The surface of the energy transducer TonB that this nanobody covers is a largely helical stretch near the start of the target sequence, together with nearby loop residues and the end of the chain. It offers charged side chains, exposed backbone and a small hydrophobic patch.

Target sequence: MRWLRQPNGDDYVRFYPQRAMERDQEGSATVECIVDANGRLSCTIISEDPPGWGFGEATLRIARQFQVAPQTSDGRPTQGGRIRRTIRWQLQ

Starting nanobody: QVQLVESGGALVQPGGSLRLSCAASGFTGRIKAIRWYRQAPGKEREWVAGMIVKTGLISYEDSVKGRFTISRDDARNTVYLQMNSLKPEDTAVYYCNVGPDDEYWGQGTQVTVSS

Modelled complex:
């Protein structure tokens, strides 16, 4: 799968849950995503650890920044592709 | 009770500079997360810049990179946004967000960039 846009360290600064940052709370979330016709990700939250700090929603917001090419290099659609991503939210 | 007061907004010509300030009170401890947002008339509030103090990571929205600089003064519990090379599209009310969650907003400070 060819990426037109990928997340970077700046996305963590933008989307880190505010309460978690202020409380030095770290965590993770896993989402499962389906590639749409435009190469964007449509995602659902699979898990949060720990719950209650907004890491799932933050991970969905990062996932909305991603885009893959709508076709592979040999011209096949990427639509319907399934991607599972775990994002770790760290304040090292 | 956390209170946020943004200041420093003004009318300036294109190419001008402004320094915005955000004073936080009622907040125990040091500021750990700093974000600036702006809202132009008829538009949604958008993220402009942020800093995670613990890691030292700083990030800017693409349209302001190289022109805006975020900073802080821990002794005064104050954060700043230095805005250089201002453009008409930077016209907006600017808000800081510091403190325990996303629900605390001040009145904002109006920046107008116009000839």

Every structure and binding effect described here is computed, and none has been measured. Numbering is sequential along each chain, not by an antibody scheme. Target residues are marked as TonB's, and all others are the binder's. Each variant is made from, and compared with, the incumbent, the best design so far.

## Variant 1

Problem. K54 in CDR2 rests against TonB L91, and D102 in CDR3 against TonB Q18. Do K54→L and D102→S affect binding?

Solution. They seem to: predicted binding weakens sharply, and no reliable pose emerges. Each substitution removes a charge at the interface, and either could be responsible. The starting design stays.

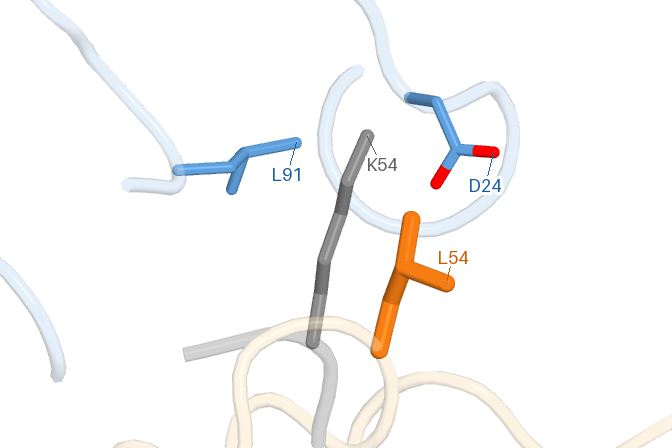
K54→L near TonB D24 and L91, with the old side chain gray, the new one orange and target residues blue. These views use one predicted model apiece and draw its polar contacts as dashes; the text goes by what most predictions agree on, which may be fewer bonds.

## Variant 2

Problem. In CDR3, the G99 backbone hydrogen-bonds to TonB Q18, while P100 grazes TonB Q18, R19 and E22. Categorise G99→I with P100→F: affinity-enhancing, affinity-reducing or affinity-neutral.

Solution. Strongly affinity-reducing in the prediction, with no settled placement. Exchanging glycine and proline for bulky residues may reshape the loop.

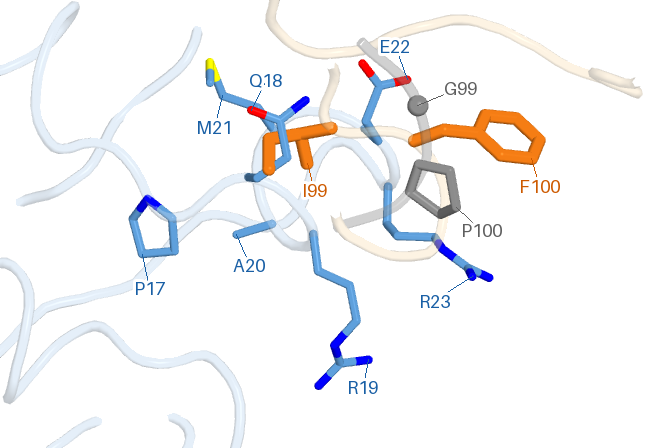
G99→I and P100→F, overlaid on the earlier pose beside TonB Q18, R19 and E22.

## Variant 3

Problem. G50 in CDR2 lightly touches TonB V13, and D102 lies against TonB Q18. Do G50→L and D102→E make a better binder than the incumbent?

Solution. No, a far poorer one is predicted, and its pose is uncertain. Leucine may not fit in glycine's space, or the longer glutamate may sit badly against TonB Q18.

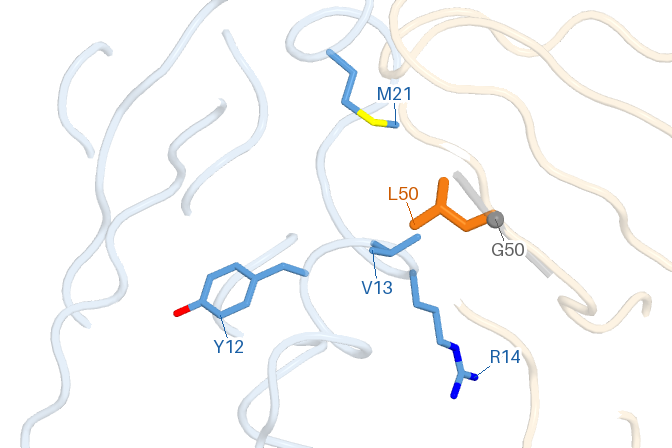
G50→L, overlaid on the earlier pose near TonB Y12, V13, R14 and M21.

## Variant 4

Problem. R35 in CDR1 hydrogen-bonds to TonB Q18 and to the backbone of TonB V13, R14 and Y16. D102 also meets TonB Q18. Quick check on R35→G with D102→E: gain, loss or wash?

Solution. A large predicted loss, without a dependable pose. Glycine cannot replace arginine's spread of hydrogen bonds, a plausible cause, although D102→E may contribute.

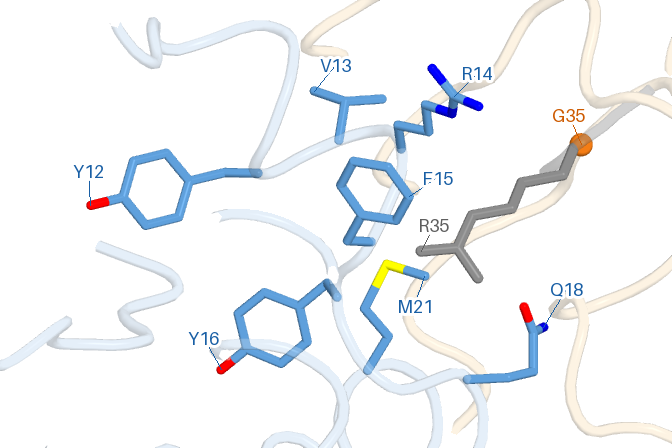
R35→G, overlaid on the earlier pose near TonB V13, R14, Y16 and Q18.

## Variant 5

Problem. K54 contacts TonB L91. S59 in CDR2 sits against TonB D10 and V13, hydrogen-bonding to the aspartate. Do K54→Y and S59→H alter binding?

Solution. Apparently so: modelled binding is much weaker, and the binder cannot be placed with confidence. A ring may crowd serine's site, but the tyrosine's effect cannot be separated out.

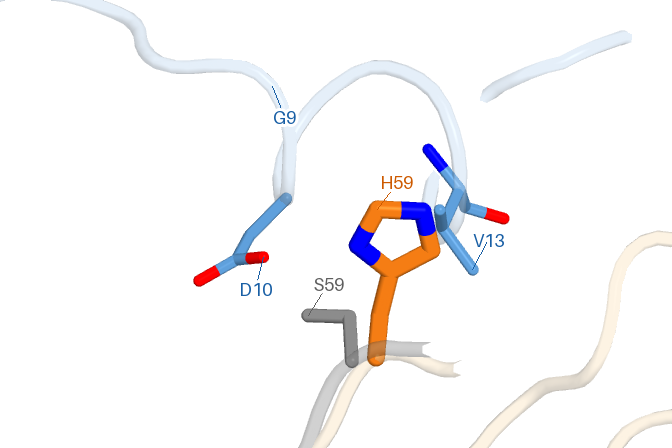
S59→H, overlaid on the earlier pose beside TonB G9, D10 and V13.

## Variant 6

Problem. T55 in CDR2 leans on TonB L91 and Q92, and V98 in CDR3 brushes TonB Q18. Is T55→S with V98→Y affinity-enhancing, reducing or neutral?

Solution. Affinity-reducing, by prediction. S55 still touches TonB L91 and forms a backbone-to-backbone hydrogen bond with it. However, the backbone bonds from A33 to TonB E22 and from G99 to TonB Q18 disappear, suggesting that the binder shifts unfavorably.

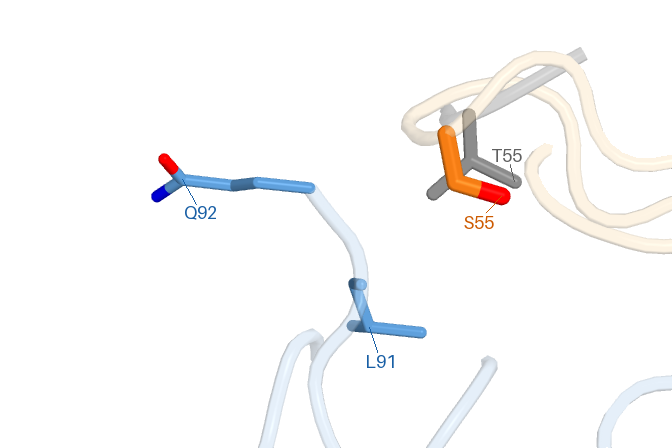
T55→S beside TonB L91 and Q92.

## Variant 7

Problem. L57 in CDR2 rests on TonB V13. Is the L57→H version a better binder than the incumbent?

Solution. Yes, it is predicted to be better, and it becomes the incumbent. H57 keeps TonB V13, reaches TonB G9 and hydrogen-bonds to TonB D10. Elsewhere, A33 gains a backbone bond to TonB Q18, R35 bonds to the TonB Y12 backbone, and T55 loses its contacts. A polar side chain that can still pack probably suits this acidic edge better than leucine.

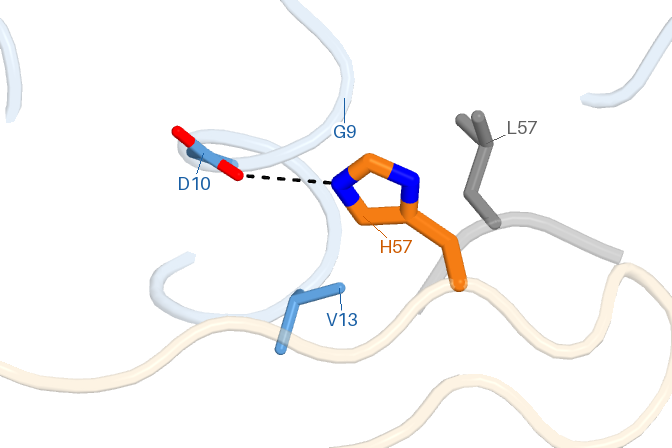
L57→H beside TonB G9, D10 and V13.

## Variant 8

Problem. T55 now has no steady partner, while D102 lies against TonB Q18. T55→I with D102→G: gain, loss or wash?

Solution. A heavy computed loss, leaving no trustworthy pose. Glycine removes the side chain that meets TonB Q18, but this pair alone cannot assign the blame.

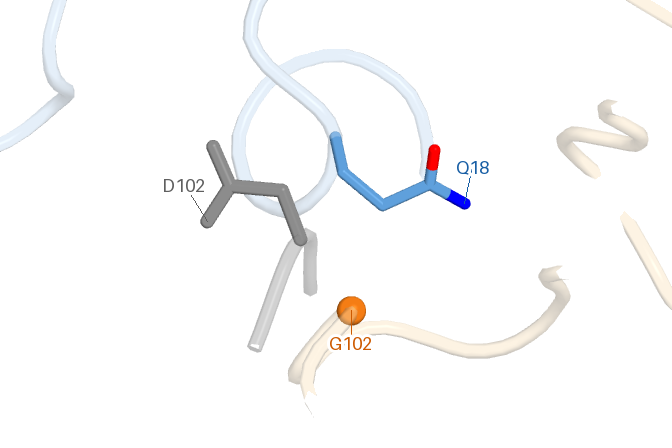
D102→G beside TonB Q18.

## Variant 9

Problem. Does D102→G by itself, at the same contact with TonB Q18, affect binding?

Solution. It seems to: predicted binding falls steeply, and the pose is unresolved. This substitution is enough to account for the previous result. Aspartate probably supports the contact with TonB Q18, while glycine may also loosen CDR3.

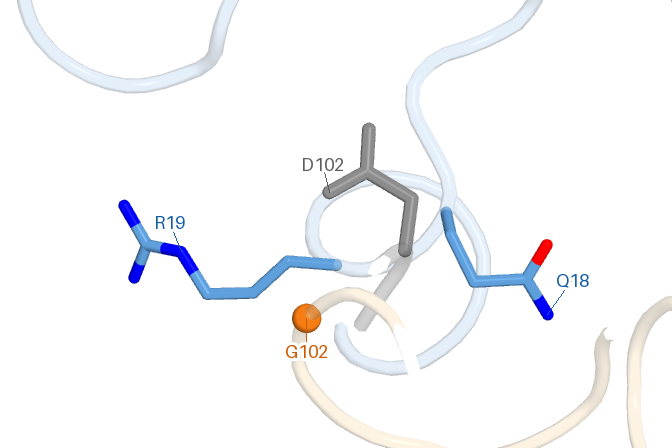
D102→G, overlaid on the earlier pose near TonB Q18 and R19.

## Variant 10

Problem. H57 touches TonB G9 and V13 and bonds to TonB D10, while D102 contacts TonB Q18. Categorise H57→R with D102→G: enhancing, reducing or neutral.

Solution. Reducing, in computed affinity. R57 keeps TonB G9 and V13 without the hydrogen bond, K65 in the framework gains a salt bridge to TonB D10, and G102 only skims TonB Q18 and E22. The loss is milder than with D102→G alone, so arginine may partly compensate.

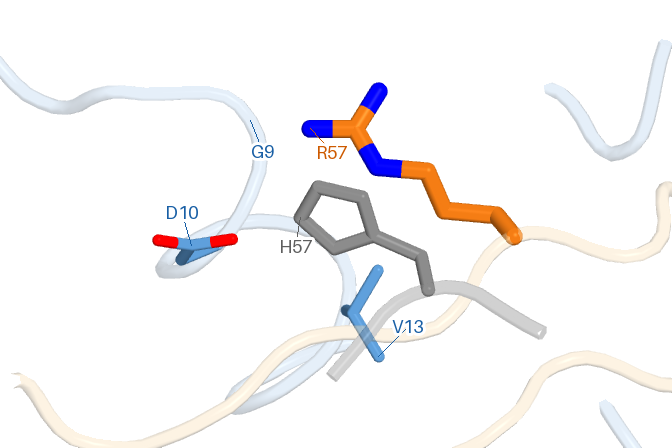
H57→R beside TonB G9, D10 and V13.

## Variant 11

Problem. H57 meets TonB G9, D10 and V13, and the G99 backbone bonds to TonB Q18. Do H57→R and G99→I improve on the incumbent?

Solution. No, this is a much poorer predicted binder, with no convincing pose. G99→I has now appeared in two large losses, hinting that a branched residue strains CDR3, though neither variant isolates it.

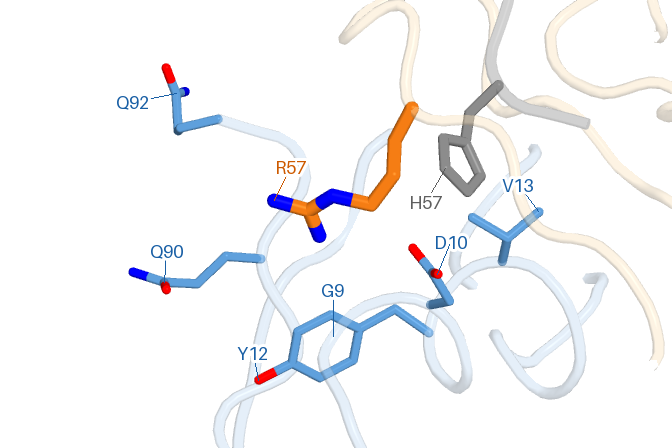
H57→R near TonB G9, D10, Y12 and V13.

## Variant 12

Problem. K32 in CDR1 lies against TonB M21 and E22, hydrogen-bonds with the latter and forms a salt bridge with TonB D24. D102 touches TonB Q18. K32→Y with D102→G: gain, loss or wash?

Solution. A large modelled loss, and the placement is unreliable. Tyrosine lacks the positive charge that complements this acidic patch, but D102→G is so damaging alone that the cost of K32→Y remains unknown.

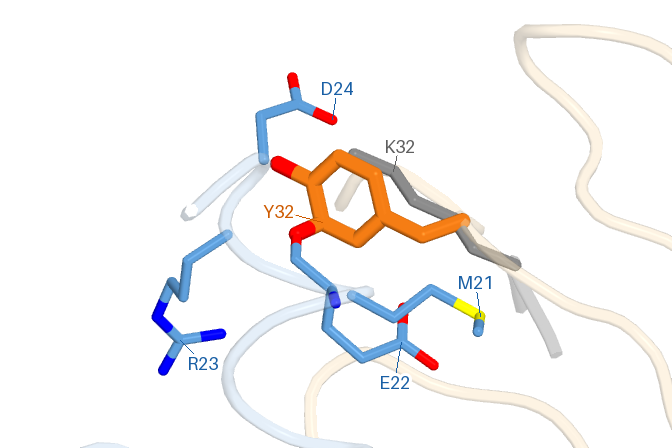
K32→Y beside TonB M21, E22, R23 and D24.

## Variant 13

Problem. A33 in CDR1 bonds through its backbone to TonB Q18, and G56 in CDR2 has no steady target contact. Do A33→L and G56→N affect binding?

Solution. They seem to: predicted binding improves, and both join H57 in the incumbent. L33 keeps the backbone bond and nestles against TonB Q18 and M21, although R35 loses its bond to TonB Q18. N56 finds no steady partner. Better filling by leucine is plausible, but asparagine could also influence loop shape.

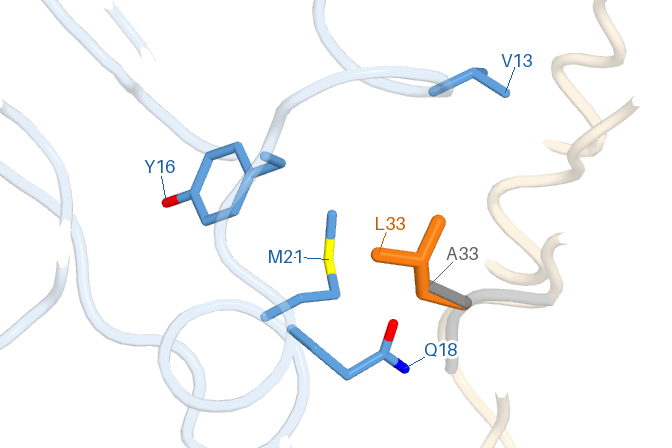
A33→L among TonB V13, Y16, Q18 and M21.

## Variant 14

Problem. T55 makes no lasting contact with TonB. Categorise T55→I: affinity-enhancing, reducing or neutral.

Solution. About neutral in the prediction, so the incumbent stays. I55 also lacks a steady partner, which may explain the tolerance. Backbone bonds from K32 to TonB E22 and from G99 to TonB Q18 vanish without evident cost.

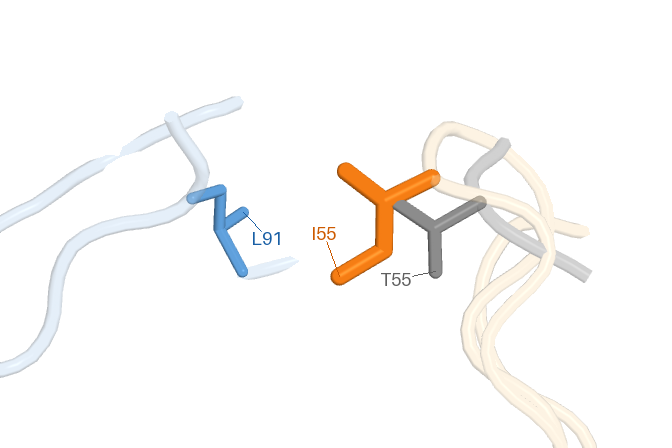
T55→I near TonB L91.

## Variant 15

Problem. G99 bonds to TonB Q18, and D102 now both touches that residue and hydrogen-bonds to its backbone. Do G99→I and D102→G give a better binder?

Solution. No, a poorer one is expected. I99 presses against TonB Q18, M21 and E22, but G102 merely grazes TonB E22, and L33 loses its hold on TonB Q18. The added packing apparently cannot replace the hydrogen bonds around that glutamine.

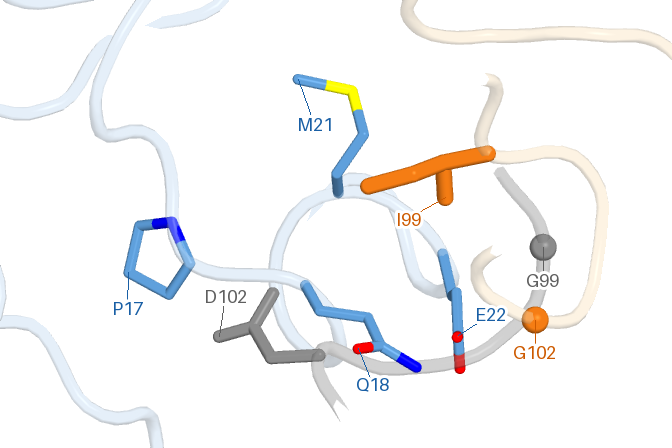
G99→I and D102→G beside TonB P17, Q18, M21 and E22.

## Variant 16

Problem. T55 has no steady partner, while H57 touches TonB G9 and V13 and bonds to TonB D10. T55→I with H57→R: gain, loss or wash?

Solution. A predicted gain, and both are carried forward. I55 brushes TonB L91 and Q92, R57 rests on TonB V13, and L33 now reaches TonB Y16. Since T55→I alone is neutral, arginine probably contributes, perhaps jointly with isoleucine. Its charge may suit nearby TonB D10, but no salt bridge appears, and the contacts do not fully explain the gain.

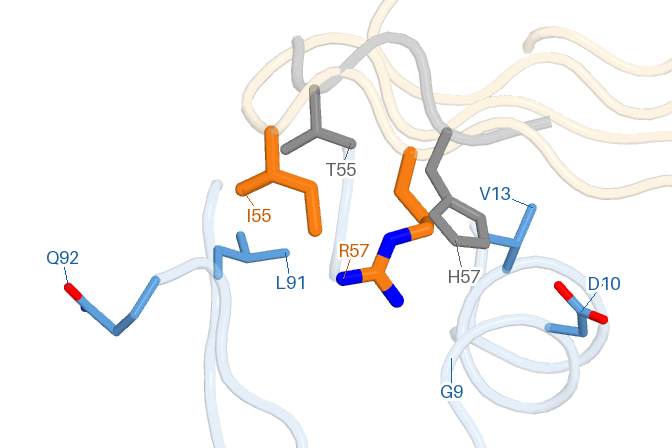
H57→R and T55→I with TonB G9, D10, V13, L91 and Q92.

## Variant 17

Problem. G50 only just reaches TonB V13, as K54 does TonB L91. Do G50→V and K54→W change binding?

Solution. They appear to: computed binding weakens greatly, with no clear pose. As before, position 50 may lack room, or position 54 may prefer a flexible, charged side chain to a hydrophobic one.

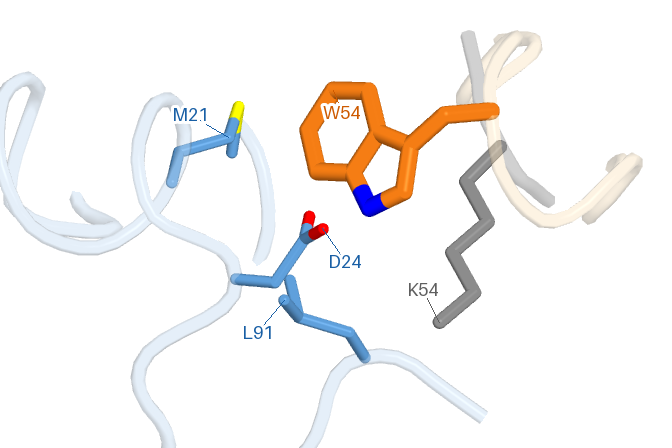
K54→W near TonB M21, D24 and L91.

## Variant 18

Problem. L33 fits against TonB Y16, Q18 and M21, with a backbone bond to the glutamine. V53 in CDR2 has no steady contact. Categorise L33→S with V53→I: enhancing, reducing or neutral.

Solution. Strongly reducing, in predicted affinity. S33 hydrogen-bonds to TonB Q18 but packs against only TonB M21, I53 finds no partner, and D102 loses its bond to the TonB Q18 backbone. Lost hydrophobic filling would agree with variant 13, although V53→I is not ruled out.

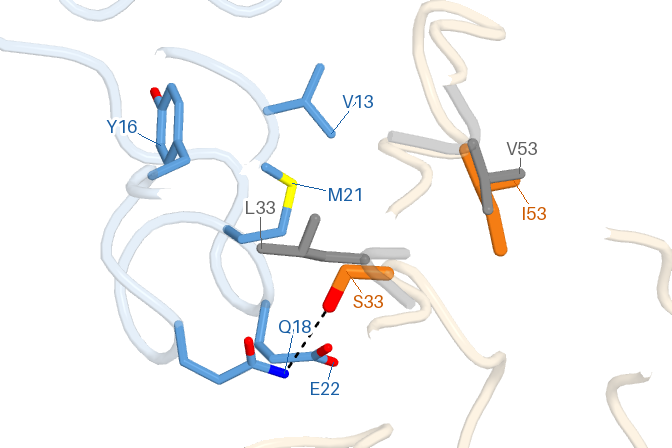
L33→S and V53→I with TonB V13, Y16, Q18, M21 and E22.

## What the predictions favor

The best design overall is variant 16, which carries A33→L, T55→I, G56→N and L57→R. It is predicted to bind far better than the start, with a confidently modelled interface.

Final nanobody: QVQLVESGGALVQPGGSLRLSCAASGFTGRIKLIRWYRQAPGKEREWVAGMIVKINRISYEDSVKGRFTISRDDARNTVYLQMNSLKPEDTAVYYCNVGPDDEYWGQGTQVTVSS

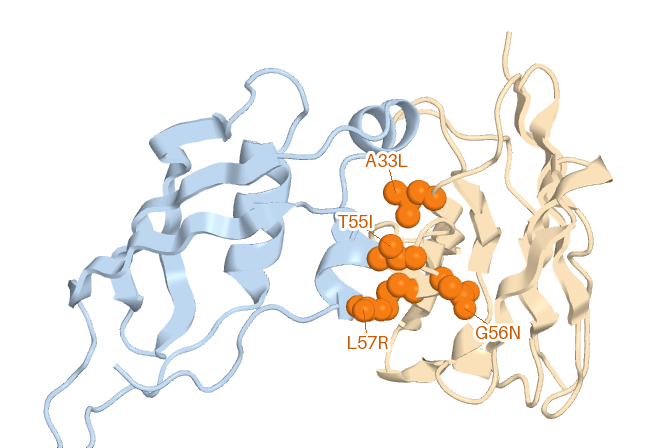
The final complex, with TonB pale blue, the binder pale orange and side chains that differ from the start as orange spheres.

The predictions favor a hydrophobic centre surrounded by polar contacts. Leucine at 33 covers TonB Y16, Q18 and M21, I52 meets TonB V13 and M21, and framework W47 lies against TonB R14. Around them, R35 donates hydrogen bonds to target backbone, K32 pairs with TonB D24, S59 bonds to TonB D10, and N97 and D102 hold TonB Q18. At 57, the preference is for a polar or positive side chain that still packs against TonB V13, while 55 accepts threonine or isoleucine.

The clearest thing to avoid is glycine at 102, and serine and glutamate there also appear only in losing variants. With less certainty, because the evidence comes from paired substitutions, the predictions favor keeping glycine at 50 and 99, serine at 59 and positive side chains at 32, 35 and 54, and avoiding a small polar residue at 33 or aromatic bulk at 98 and 100.